User: What chemical problem does this site on FadD13, an actinomycete long-chain-fatty-acid–CoA ligase, pose for a nanobody?

The target sequence is MRIAGRIKDLVVRGGENISPREIEELLHTHPDIVDGHVIGVPDAKYGEELMAVVKLRNDAPELTIERLREYCMGRIARFKIPRYLWIVDEFPMTVTGKVRKVEMRQQALEYLRGQQ

The starting nanobody is EVQLVESGGGLVQPGGSLRLSCAASRFRFILATMYWVRQAPGKGLEWVSEIGSFGNTTKYPDSVKGRFTISRDNAKNTLYLQMNSLRPEDTAVYYCAAKIPLIQGGGGPPSRIYRGQGTLVTVSS

This is the structural model for those sequences.
Amino acid sequence: MRIAGRIKDLVVRGGENISPREIEELLHTHPDIVDGHVIGVPDAKYGEELMAVVKLRNDAPELTIERLREYCMGRIARFKIPRYLWIVDEFPMTVTGKVRKVEMRQQALEYLRGQQ
Amino acid sequence: EVQLVESGGGLVQPGGSLRLSCAASRFRFILATMYWVRQAPGKGLEWVSEIGSFGNTTKYPDSVKGRFTISRDNAKNTLYLQMNSLRPEDTAVYYCAAKIPLIQGGGGPPSRIYRGQGTLVTVSS
């Protein structure tokens, strides 16, 4: 059997298929966020959890995970609200200018494992 | 714990060049914003250069812009500072520094800045 080349960007959290794009579109409505990307990271309870990886504008006030959750509340379903927030100064990019989510996920995983 | 070890310092004549290295270990180097800072004799710390975690953004104060170049090799966990057209006022102990990010929601320690032990650069005739 040949796989037809489907590429899923979905995050599966507690059996729920979550599209990063839906959350990313919401993040881009935030006045302080220049760019945001959502990745799934492994989680013992839910299989995967959601992480927001966000670049703020240079003069933005501090954005905490609590403030991000407040912004998301009532705008997306609660199970789609990111658990983790990673503020970055830049994203890893391909030569064509696309964000390398695999690299961000690898770094996030190493960070979270280092907490043990 | 975080370990930063600088090397490459020494005595050099004005107009000369040196390349400093900083070997980093015991943290995820690729996540850190990296810095060079220096301390001239009898003076406070002065930042000298900054490079973003993926190497895409570099920053310099006017005092060294055009003469110093920061770079990093994330595969080797190594930070560099190429210093050209050195002047006597560049004489200082040069320190590598790292700002370790916090991924919020993960229960990790707060963001901290770590500094190495330094390497002496003397620019003199």

Reply: The binder must cover aromatic and aliphatic side chains while satisfying the charged groups around them. With each chain numbered sequentially, the target offers W86 on a strand, Y111 on a helix, and R83, D89 and E90 in loops. Every structure and outcome here is computed, so the verdicts reflect predicted interfaces and not measured affinities.

User: The starting nanobody is our working design. What happens with L to Y at position 31 and G to L at position 55?

Reply: This mutant is predicted to impair binding. Originally, L31 in CDR1 rests against target W86, Q107 and Y111, and the backbone of G55 in CDR2 hydrogen-bonds to target E90. The mutant cannot be placed reliably, so contacts cannot explain the loss.

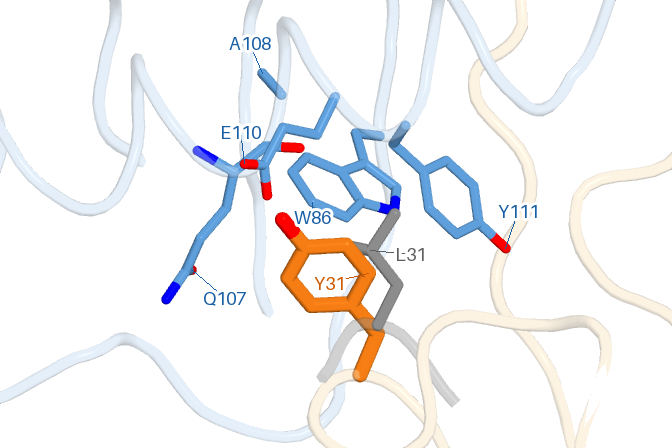
L to Y at position 31 near target W86, Q107 and Y111, with the old side chain gray, the new one orange and target residues blue. The close-ups each come from a single predicted structure, whose polar contacts are dashed; a bond that most other predictions lack is treated as absent in the text.

User: And G to P at position 55 with L to I at position 102?

Reply: Predicted affinity is lower, again without a trustworthy pose. Proline lacks the backbone NH that G55 may offer target E90, while L102 in CDR3 only grazes target L85 and Y111. Both mutants so far replace G55, which suggests a need for glycine, though neither isolates it.

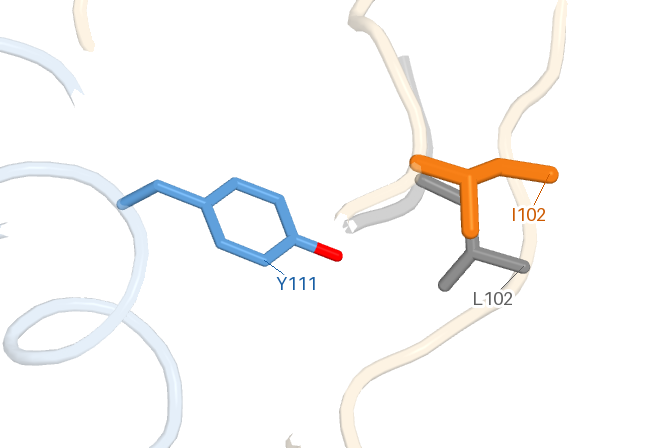
L to I at position 102 beside target Y111.

User: What about G to N at position 106 and I to D at position 113?

Reply: The pair is predicted to be advantageous and enters the working design. In CDR3, G106 only brushes the target, whereas N106 hydrogen-bonds to target R83. Binder S53 also gains a backbone hydrogen bond to target D89. Position 113 makes no consistent contact before or after, so the amide meeting arginine is a plausible cause, though an unproven one.

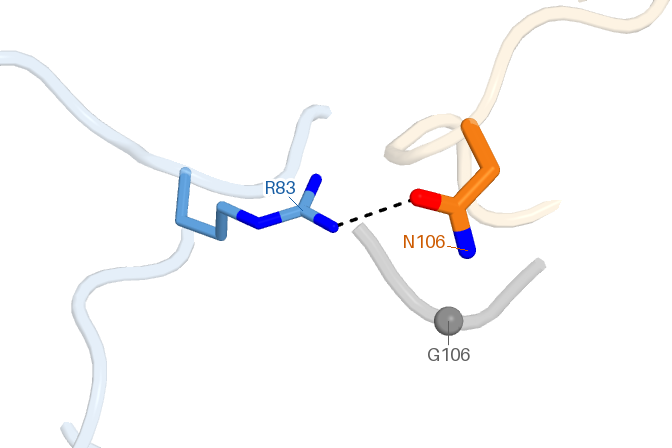
G to N at position 106 near target R83, with the old binder laid onto the new pose.

User: How do R to F at position 28 and L to H at position 102 fare?

Reply: They score below the working design. In CDR1, R28 lies against target E110, and F28 touches both E110 and Y111. H102 hydrogen-bonds to target Y111 where leucine packs. Elsewhere, binder I103 loses target L112 and binder G105 loses its backbone bond to target R69, which may outweigh the gains.

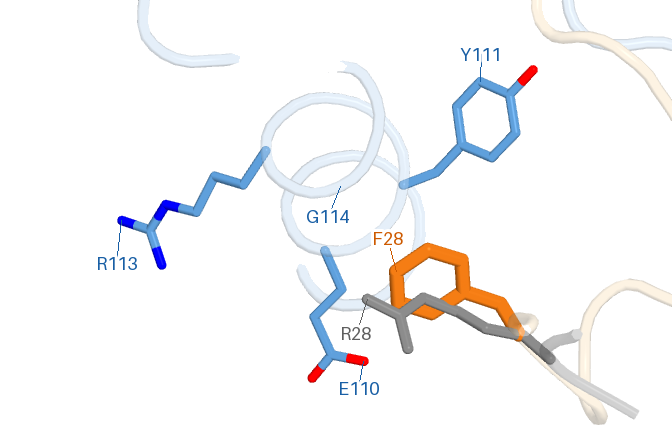
R to F at position 28 near target E110 and Y111.

User: What does N to F at position 106 do alone?

Reply: It is predicted to be damaging. The ring settles against target Y84 and L112, but the hydrogen bond to target R83 disappears, and binder I103 loses contact with those same two hydrophobic residues. The ring may be competing with I103 for one surface.

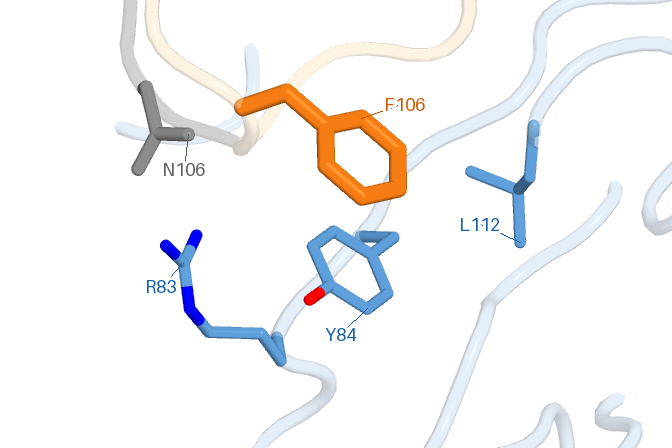
N to F at position 106 among target R83, Y84 and L112.

User: And R to Y at position 28 with L to Y at position 102?

Reply: This mutant has lower predicted affinity. Y28 still touches target E110 but brings no positive charge to complement it, and Y102 merely skims target Y111, against which leucine packs. The contacts of binder I103 with target L112 and binder G105 with target R69 are lost too.

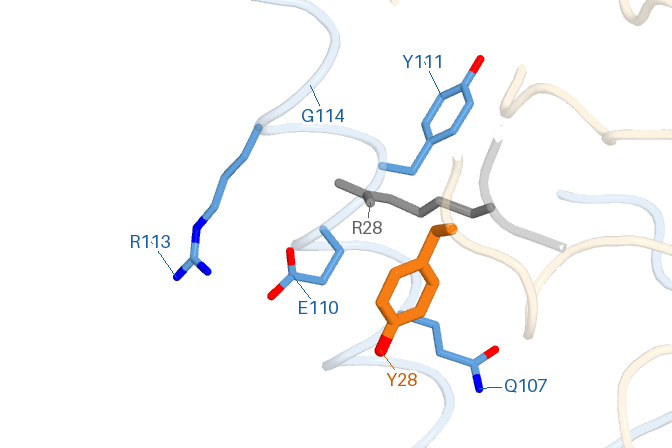
R to Y at position 28 near target Q107, E110 and Y111.

User: What about L to M at position 31 and F to Q at position 54?

Reply: Together they are predicted to improve binding, and both are carried forward. M31 keeps leucine's contacts with target W86 and Q107. Q54, like phenylalanine, lies along target E90, F91 and P92 and bonds to E90 through its backbone. Binder P101 gains a backbone hydrogen bond to target W86, but others vanish, so the contacts give no clear explanation.

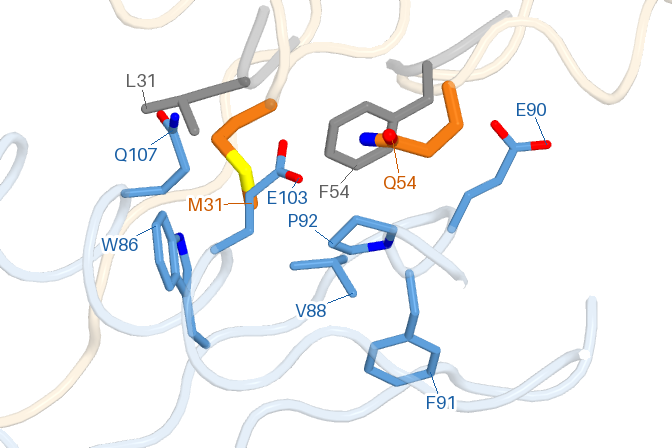
F to Q at position 54 and L to M at position 31, with target W86, E90, F91, P92 and Q107.

User: What happens with P to A at position 101?

Reply: Predicted affinity is much higher, and this becomes the working design. The CDR3 residue itself gives up its backbone bond to target W86 and barely reaches the surface. However, binder N56 and G105 regain backbone hydrogen bonds to target E90 and R69 respectively, and binder M31 trades target Q107 for Y111. Removing proline's rigid ring may let the loops settle better, although some packing is also lost.

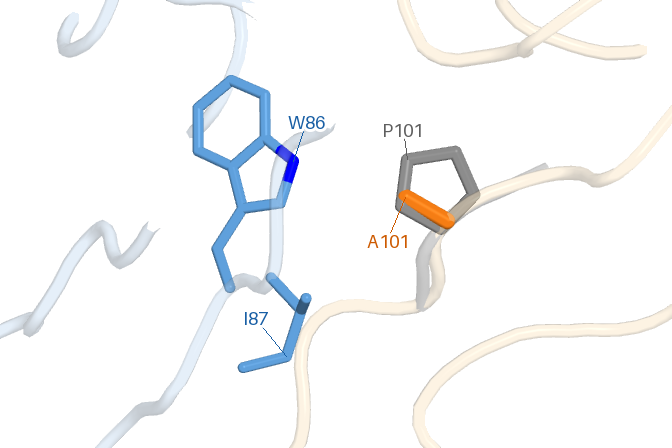
P to A at position 101 beside target W86 and I87.

User: And G to T at position 52 with L to K at position 102?

Reply: The mutant scores below the working design. Unlike glycine, T52 presses against target D89 and E90 and hydrogen-bonds to E90, yet binder S53, G55 and N56 all lose their backbone bonds to that glutamate. Threonine may disturb a loop already arranged around the carboxylate. K102 makes only glancing contact, like leucine, but could also contribute.

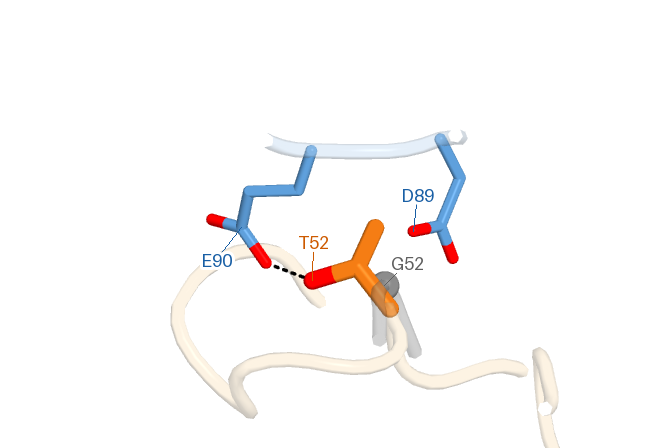
G to T at position 52 beside target D89 and E90.

User: How about S to K at position 53 and N to F at position 56?

Reply: They are predicted to be severely damaging. S53 bonds to target D89 through its hydroxyl and to D89 and E90 through its backbone, while K53 keeps only the backbone bond to D89. F56 leans on target E90 without asparagine's backbone bond. Lysine's complementary charge apparently cannot make up for the missing hydrogen bonds.

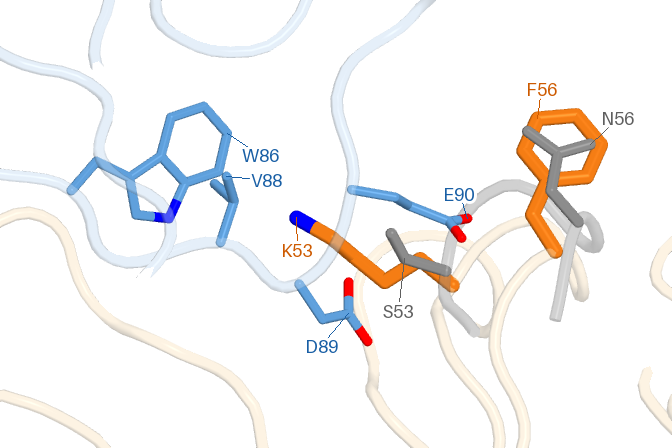
S to K at position 53 and N to F at position 56 near target D89 and E90.

User: What follows from T to K at position 57 and I to V at position 103?

Reply: Predicted affinity is far lower. T57 holds target E90 with side-chain and backbone hydrogen bonds, whereas K57 loses both and puts a positive charge near target K55. In CDR3, I103 nestles among target M51, Y84, W86, A108 and Y111, and the shorter valine no longer reaches A108. Either mutation could account for much of the drop.

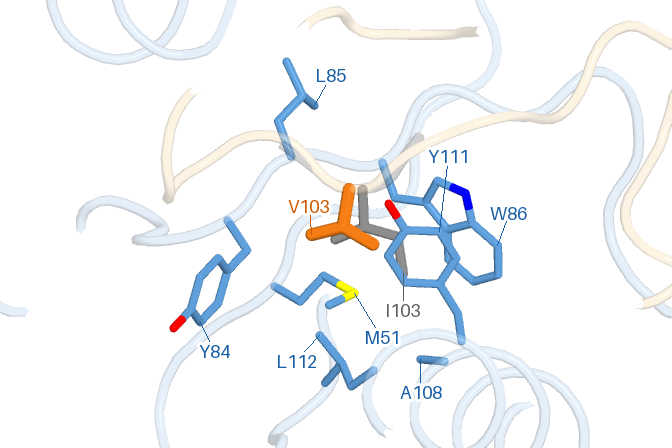
I to V at position 103 among target M51, Y84, W86, A108 and Y111.

User: What if we make the reversion, Q to F at position 54?

Reply: It is predicted to impair binding. Both residues touch target E90, F91 and P92 and keep the backbone bond to E90, so the contacts do not show why. This mutant does isolate a preference for glutamine in the working design, perhaps because an amide suits the acidic surroundings.

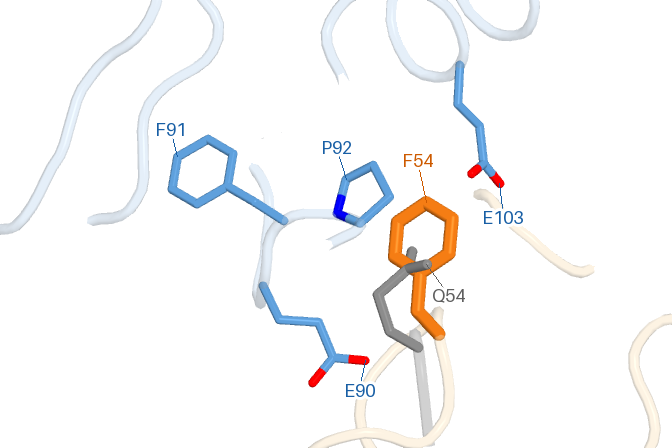
Q to F at position 54 beside target E90, F91 and P92.

User: And R to F at position 28 with N to S at position 56?

Reply: That pair scores below the working design, in which R28 now forms a salt bridge with target E110 and a hydrogen bond to target Q107. F28 retains the packing against target E110 and Y111 but can make neither polar interaction. S56 bonds to target E90 through its side chain in place of the backbone, so the cost may be shared.

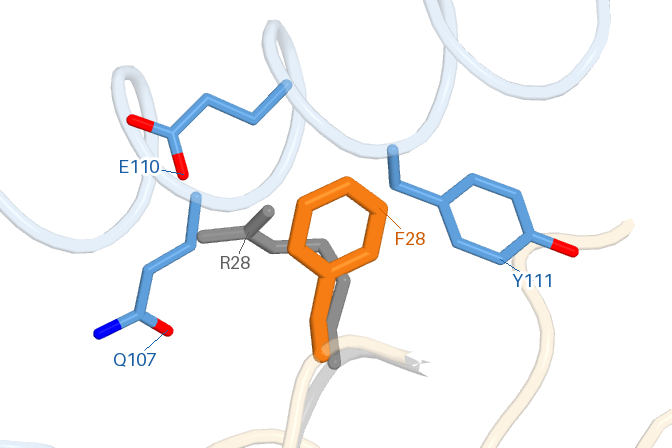
R to F at position 28 near target Q107, E110 and Y111.

User: What about combining R to F at position 28 with Q to F at position 54?

Reply: This is predicted to impair binding greatly. Position 28 again loses its salt bridge and hydrogen bond, position 54 keeps its contacts, and binder G105 lets go of target R69. Since the drop exceeds that for F54 alone, arginine's polar interactions probably matter.

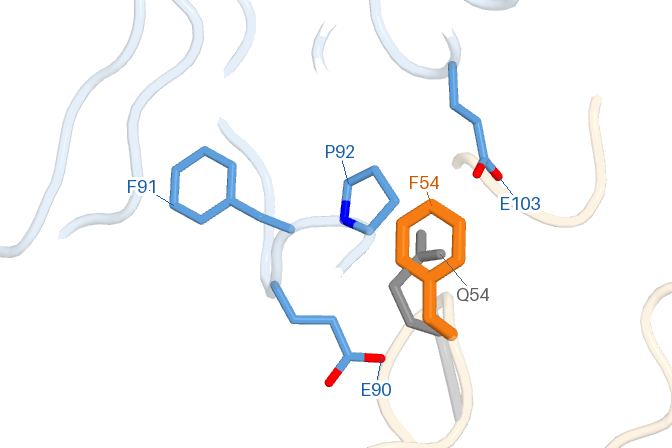
Q to F at position 54 near target E90, F91, P92 and E103.

User: How do L to D at position 102 and G to P at position 105 fare?

Reply: They score far below the working design, and no dependable pose emerges. G105 ordinarily hydrogen-bonds through its backbone to target R69 and R83, in a shape that proline might forbid. Aspartate would also put a charge where leucine brushes target L85 and Y111. Both explanations are conjecture.

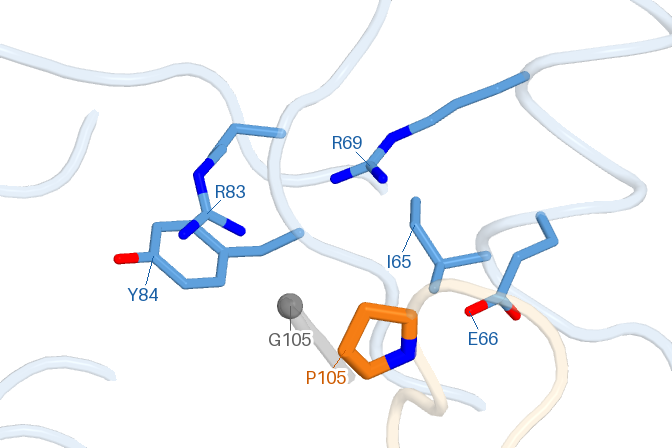
G to P at position 105 near target R69 and R83, with the mutant laid onto the earlier design's pose.

User: And T to H at position 57 with N to Q at position 106?

Reply: The mutant is predicted to be damaging. H57 preserves the kinds of contact threonine makes with target E90. Q106, however, loses the bond to target R83 and finds no stable partner, while neighbouring G105 loses target R69. The longer amide may fit poorly, although histidine's part is not separated.

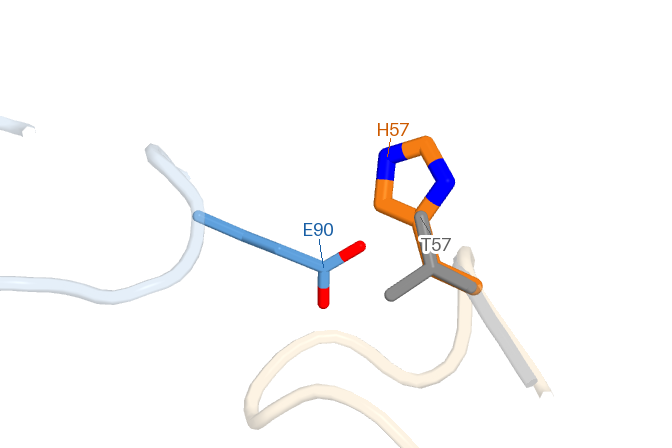
T to H at position 57 beside target E90.

User: What does I to M at position 103 do?

Reply: Predicted affinity is sharply lower. Methionine still touches target M51, W86, A108 and Y111 and keeps the backbone bond to Y111, but it loses target Y84, and binder Q104 stops packing against target L85. This patch seems to need isoleucine's branched shape as well as its hydrophobicity.

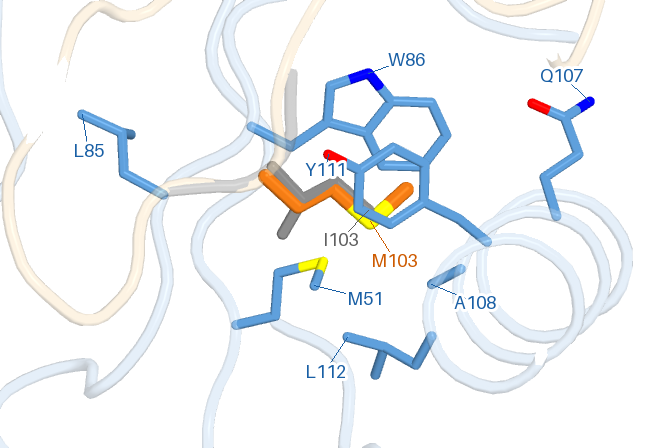
I to M at position 103 among target M51, L85, W86, A108 and Y111.

User: Which design comes out best overall?

Reply: The working design, whose predicted interface is confident and scores far above the start. It carries L to M at position 31, F to Q at position 54, P to A at position 101, G to N at position 106 and I to D at position 113.

Its sequence is EVQLVESGGGLVQPGGSLRLSCAASRFRFIMATMYWVRQAPGKGLEWVSEIGSQGNTTKYPDSVKGRFTISRDNAKNTLYLQMNSLRPEDTAVYYCAAKIALIQGNGGPPSRDYRGQGTLVTVSS

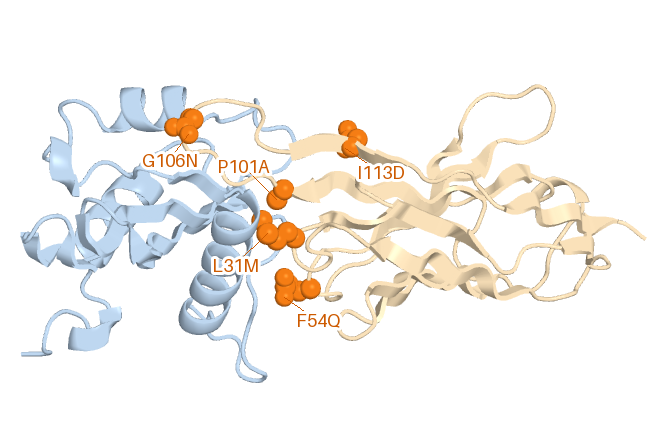
The whole final complex, with the target pale blue, the binder pale orange and side chains that differ from the start as orange spheres.

User: So what does this target want from a binder?

Reply: The predictions favor a fitted hydrophobic anchor flanked by hydrogen bonds. In CDR3, that means isoleucine at 103 against target Y84, W86 and Y111, alanine over proline at 101, and G105 and N106 facing the target arginines. Binder Q104, never varied, bonds to the target backbone.

In CDR2, they favor glycines at 52 and 55 and neutral polar residues at 53, 54, 56 and 57, wrapped around target D89 and E90. In CDR1, they favor arginine at 28 opposite target E110 and a flexible hydrophobic side chain at 31 against target W86, though many of these preferences rest on paired mutations.

They disfavor aromatic rings at 28, 54 and 106, replacing the isoleucine anchor, and crowding the loop around target E90 with bulk or lysines. Added contacts tend to bring no predicted benefit when they displace the hydrogen bonds already there.